Client: The target is Protein yippee-like: DYSWDYGRAPPCLMTRSKTFQAYLPSCHRTYSCIHCRAHLANHDELISKSFQGSQGRAYLFNSVVNVGCGPAEERVLLTGLHAVADIYCENCKTTLGWKYEHAFESSQKYKEGKYIIELAHMIKDNGWD

My starting antibody Fv, numbered sequentially along each chain (HC and LC), is: VH: QVQLVQSGAEVKKPGSSVKVSCKASGYTDWDFPISWVRQAPGQGLEYLGIIDMFFGPTNYNEKFKGRVTITADKSTSTAYMELSSLRSEDTAVYYCARLGYFDGFPEYYMDVWGQGTMVTVSS VL: DVVMTQSPLSLPVTLGQPASISCRSSQSLLTSRGIHGLYWFQQRPGQSPRRLIYKASNRASGVPDRFSGSGSGTDFTLKISRVEAEDVGVYYCMQSFQLPWTFGQGTKLEIK

Predicted structure:
């Protein structure tokens, strides 16, 4: 799934990363980087609030914007072996969380290609009451 | 704090189904996975499956795959476990438990258990 | 599936004496972050299980310091330094290293 359009983060692999600032539609509930206010994710792309990283609670998103990836590394997580890549805000380079590149246990494959952003690194921005 | 309150005891005939509910109280935004575990009389604990309240069930114990269905209703903060084709050996106390967050550090892991629901399967 | 084996399965103990329960896993429970996915639970008669130990050696909130967990890799131990009457019940280890979660058979602690 490498089609590129406004509002989608590029893959972390050897493909070209998105280097342009992207904006999410202002009518959607959005999350932004707490440090620089770059848009990160549309609430409608939220898959799960049931995750946690080293800095506390974390959300799993189907897609994100303005996010760069480091190299993928294999890690044994609480739910089994995964290949994950740390992710960061492209605008200010702050650490955000990680991307699941591969899940070795079949029950965990729903995470593949999805992004974890820790709540400590984002704020609710546009579209919230 | 968070409490998990389960539905009451059930008596069922072989071949039927049972659906046990597990409601989170004291907290309105149900942001954690729920697992189901059972315990037959005089026996140990046996894992049935786990559900992500947003995504849906993420794992079932293969021993019960095909007979166990785990669901959730986020609007009511309630998870459900349904066991079909009941047999006498399914007589057990069924527990729900908060097993913590996926892939996280385990400071919240398995810290809340429901009170248990006795399911008796007899003719 | 990861097989968890407890011993002993029955543990009669005199009040005030120490108790030790062993748990062995069929594979290492050490995660890449240096954390063991190993828990200990206590189930008192007529009650739901209660978390005692997480990450093999960390006491849960509200658990008396007479309870301690230790071990690594595939071999883990729960110790009670001085057994009290309220410690009667069944103790279970559980691995959270990989799905499905699996439990040991349980160790029934009784007062002699």

Consultant: Every structure and binding effect we discuss is a computational prediction, not a measurement.

Client: Is binding tighter or looser after HC D103R?

Consultant: Far looser than the start, our first reference, by prediction. HC D103 in CDR-H3 rests against target F51 and L77, hydrogen-bonds to T79 and Y100, and forms a salt bridge with K111. The mutant has no reliable placement on the target. A long, positive side chain probably fits poorly where a short acid meets a lysine.

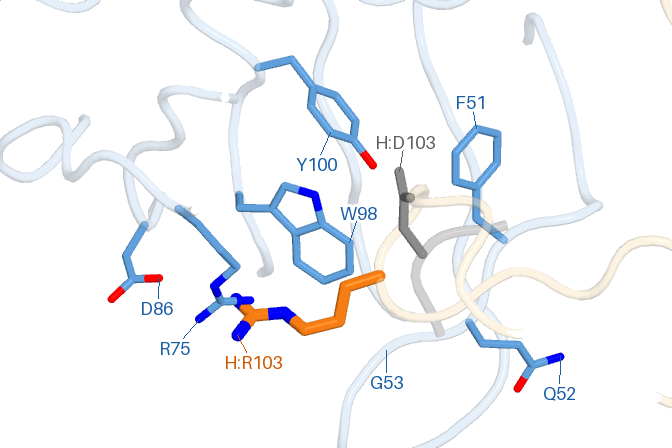
HC D103R, with the old side chain gray, the new one orange, and target residues including F51, W98 and Y100 blue. Dashes in these pictures mark polar contacts in a single prediction; the discussion ignores those that don't recur across predictions.

Client: Does HC M53P give better affinity than the reference has?

Consultant: Yes, better predicted affinity, so this mutant becomes the reference. The CDR-H2 methionine makes no lasting target contact, and proline only grazes target S50. Contacts explain little here; proline may steady the loop.

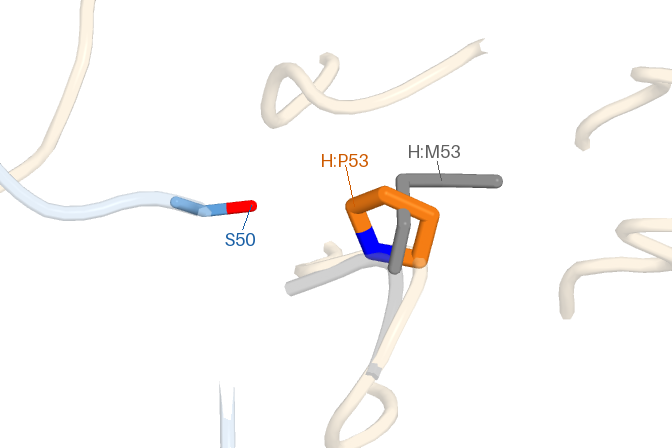
HC M53P with target S50.

Client: Which direction does binding move with HC G104P?

Consultant: Sharply downward, as modelled. This CDR-H3 glycine shares a backbone hydrogen bond with target Q52, while the mutant finds no dependable bound arrangement. Proline lacks a backbone NH and restricts loop shape, and either could spoil that pairing.

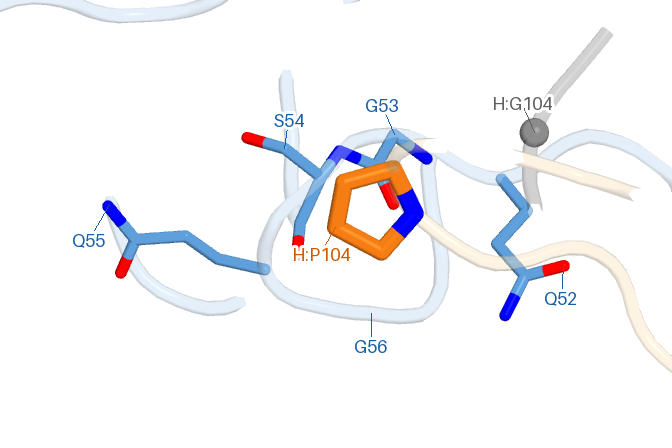
HC G104P laid onto the reference's pose, with target Q52 through G56.

Client: I'm worried HC F32H might wreck binding. Should I be?

Consultant: No, it seems to leave predicted binding alone. The CDR-H1 phenylalanine only brushes target S50 and histidine has no steady contact, so there is apparently little to lose. The reference keeps phenylalanine.

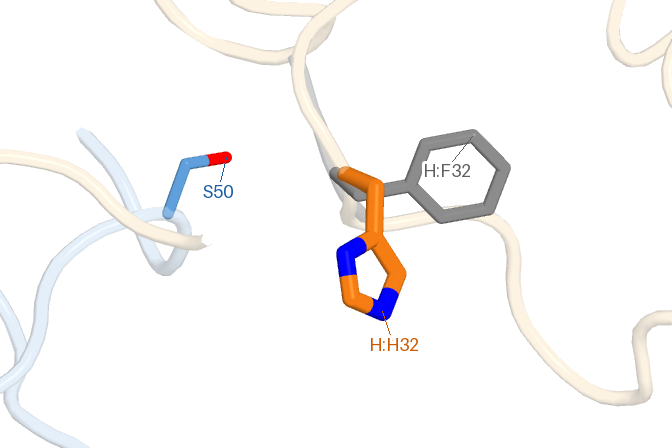
HC F32H with target S50.

Client: Does LC S96D compromise binding relative to the reference?

Consultant: Yes, it is predicted to compromise it severely. The CDR-L3 serine lightly touches target L78, and with aspartate the complex has no clear arrangement. A charge beside that hydrophobic leucine is probably costly.

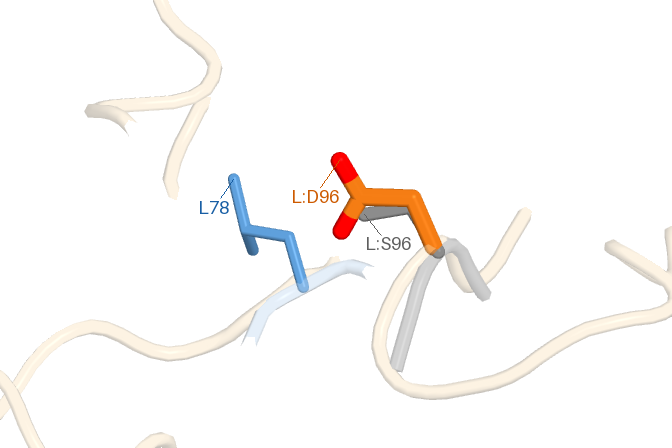
LC S96D with target L78.

Client: Does HC E107R reduce affinity for the target?

Consultant: Yes, computed affinity falls greatly. The CDR-H3 glutamate just reaches target Q52, and arginine holds no steady contact. HC F102 and D103 even gain packing on target T79 and Y100, respectively, so contacts don't explain the drop. The charge reversal may be unwelcome at a site bearing several basic residues.

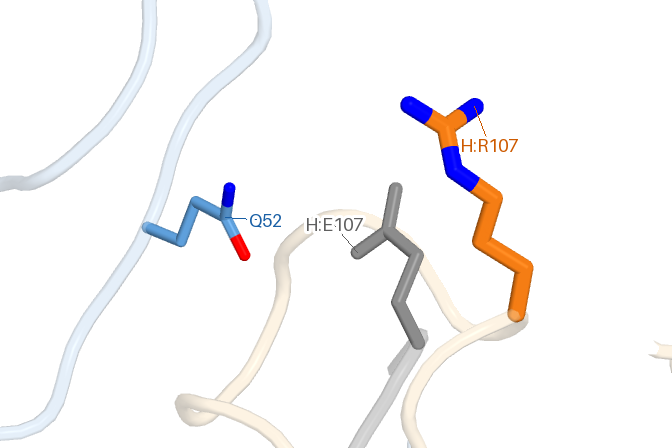
HC E107R with target Q52.

Client: Tighter or looser binding after HC Y109I?

Consultant: Tighter, by prediction, and the replacement joins HC M53P in the reference. Both side chains lie against target L78 from CDR-H3, but the mutant adds contacts elsewhere: HC F102 meets target T79, HC D103 hydrogen-bonds to that residue's backbone, and LC T31 meets target V76. The smaller hydrophobe may let the surrounding loops settle closer.

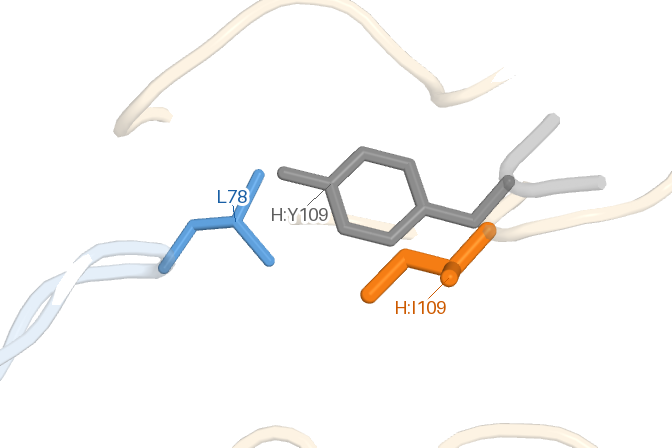
HC Y109I with target L78.

Client: Does HC F54V improve on the reference's affinity?

Consultant: No, predicted affinity is much poorer. The CDR-H2 ring covers target S48 and K49, whereas valine makes no lasting contact. Some packing appears elsewhere, but HC D52 loses its hydrogen bond to target S48, HC N59 its packing on S107, and LC T31 its contact with V76. Valine seems too short to stand in for the ring.

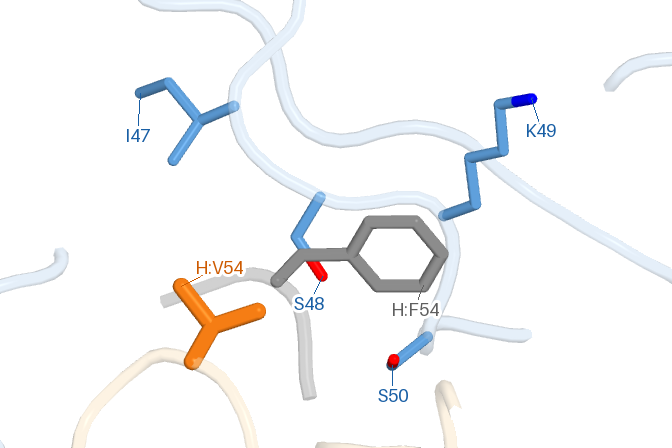
HC F54V with target I47, S48, K49 and S50.

Client: Which way does binding move with HC F54N?

Consultant: Steeply downward in the prediction. Asparagine reaches target S48 but not K49. HC D29 gains a salt bridge to target K49 and HC F55 meets I47, yet HC Y101 loses its hydrogen bond to target R57 and LC T31 leaves V76. Together with valine, this suggests the position needs a broad nonpolar face.

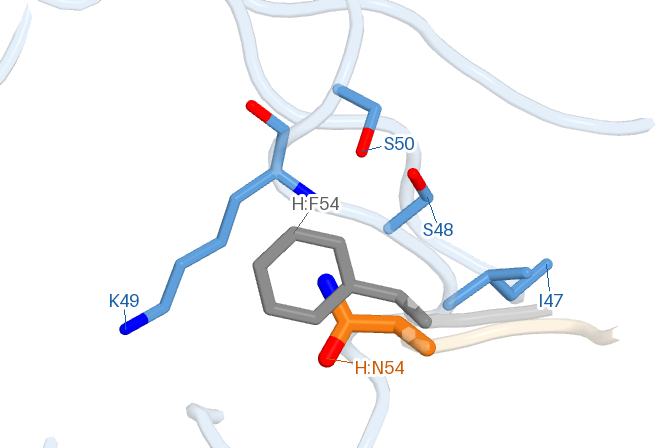
HC F54N with target I47, S48, K49 and S50.

Client: Should I worry that HC Y101W might wreck binding?

Consultant: Yes, to a degree: binding is predicted to worsen. Tryptophan keeps this CDR-H3 position's packing against target S50, F51, Q52 and R57, but loses the hydrogen bond to R57. LC S32 also loses its bond to the target V76 backbone. A larger ring apparently cannot make up for tyrosine's polar contact.

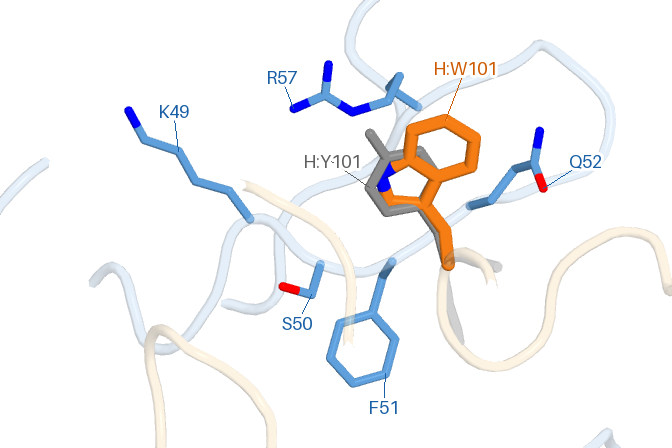
HC Y101W with target S50, F51, Q52 and R57.

Client: Does HC D103L compromise binding?

Consultant: Yes, modelled binding suffers badly. Aspartate's links to target T79, Y100 and K111 give way to a complex with no trustworthy arrangement. Leucine is closer in size than arginine and also fails, which points to a need for the carboxylate itself.

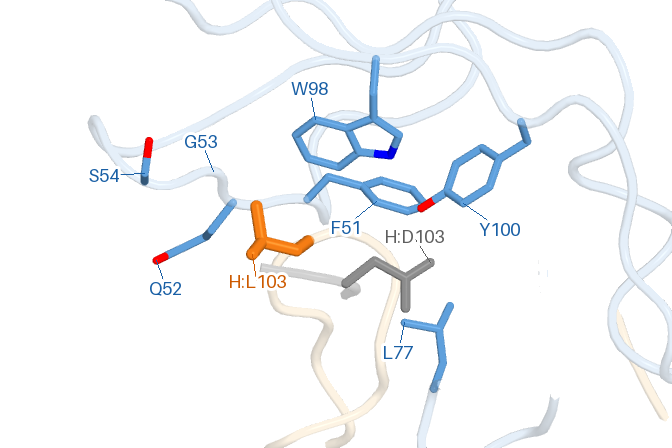
HC D103L with target residues including F51, L77, W98 and Y100.

Client: Does HC Y101P reduce affinity?

Consultant: Yes, it reduces expected affinity. Proline still touches target F51, Q52 and R57 but gives up S50 and the hydrogen bond to R57. A new bond from the HC D31 backbone to target R57 doesn't appear to compensate. Both replacements here lose tyrosine's hydrogen bond, suggesting that it matters.

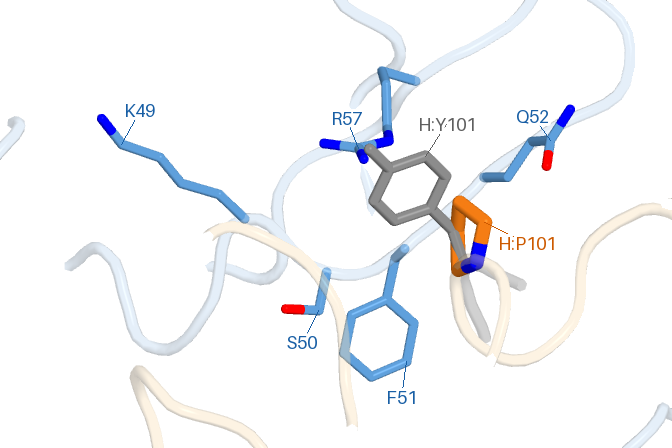
HC Y101P with target S50, F51, Q52 and R57.

Client: Is binding tighter or looser after HC D31W?

Consultant: Much looser, as computed. This CDR-H1 position keeps its backbone bond to target S50, but its salt bridge with R57 becomes simple packing. HC F105 gains a backbone bond to target Q52, while HC T58 loses one to S107, and HC Y101 loses its S50 packing and R57 bond. Target R57 seems to favor an opposite charge over bulk.

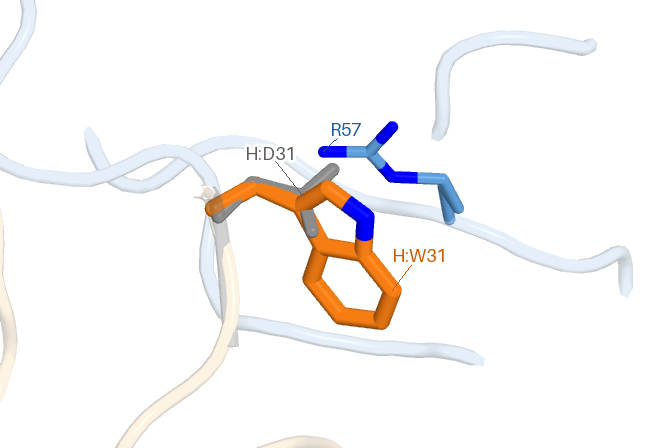
HC D31W with target R57.

Client: Does HC F55I give better affinity than the reference has?

Consultant: Yes, predicted affinity is better, making this mutant the reference. In the preceding reference, the CDR-H2 phenylalanine rests only on target Y110; isoleucine also meets I47 and S48. Elsewhere, HC F105 gains contact with target L77 and L78. The compact, branched side chain probably fits this patch more snugly.

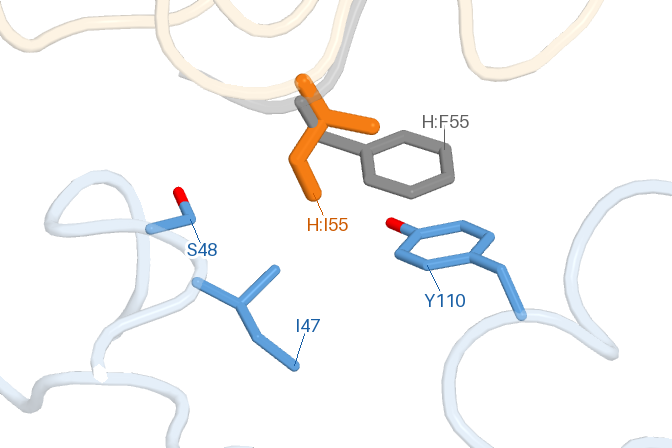
HC F55I with target I47, S48 and Y110.

Client: Which direction does binding move with HC F102P?

Consultant: Downward, by prediction. This CDR-H3 phenylalanine pairs its backbone with those of target S50 and Q52, and lies against S50, F51 and T79. Proline merely skims Q52. Hydrogen bonds also vanish from HC D52, Y101 and D103 to target S50, R57 and the T79 backbone, respectively. Losing the ring and the backbone NH probably both contribute.

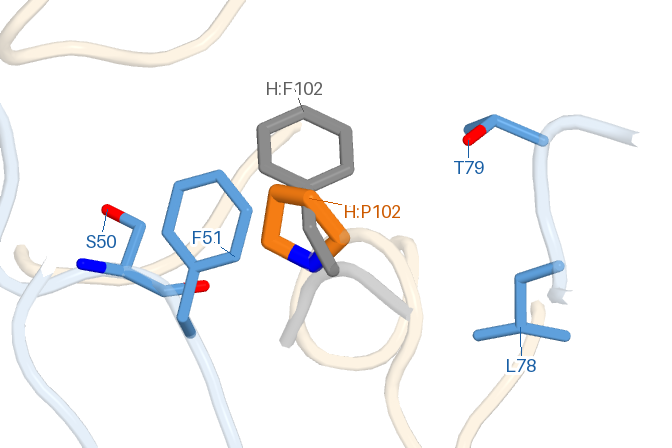
HC F102P with target S50, F51, L78 and T79.

Client: Which design ranks best overall?

Consultant: The one carrying HC M53P, F55I and Y109I, predicted to bind far better than the start: VH: QVQLVQSGAEVKKPGSSVKVSCKASGYTDWDFPISWVRQAPGQGLEYLGIIDPFIGPTNYNEKFKGRVTITADKSTSTAYMELSSLRSEDTAVYYCARLGYFDGFPEYIMDVWGQGTMVTVSS VL: DVVMTQSPLSLPVTLGQPASISCRSSQSLLTSRGIHGLYWFQQRPGQSPRRLIYKASNRASGVPDRFSGSGSGTDFTLKISRVEAEDVGVYYCMQSFQLPWTFGQGTKLEIK

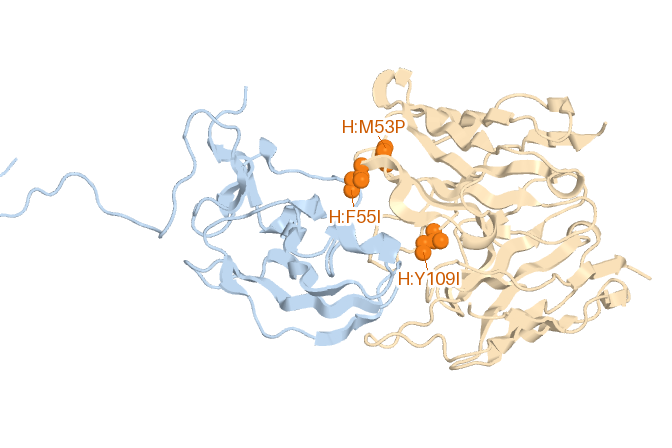
The whole final complex, with the target pale blue, the binder pale orange, and side chains that differ from the start as orange spheres.

Client: What does this target want from a binder?

Consultant: The predictions favor acids facing its basic residues: HC D31 at target R57, and HC D103 at K111, where it also bonds to T79 and Y100. Along the target loop from S48 to Q52, they favor aromatics at HC F54, Y101 and F102, with the tyrosine also bonding to target R57. Compact hydrophobes do better than rings at HC 55, against target I47 and Y110, and at HC 109, against target L78.

Proline suits HC 53, and HC 32 tolerates histidine. The predictions argue against proline at HC 101, 102 or 104, arginine at HC 107, aspartate at LC 96 beside target L78, and trading either HC D31 or D103 for a hydrophobe.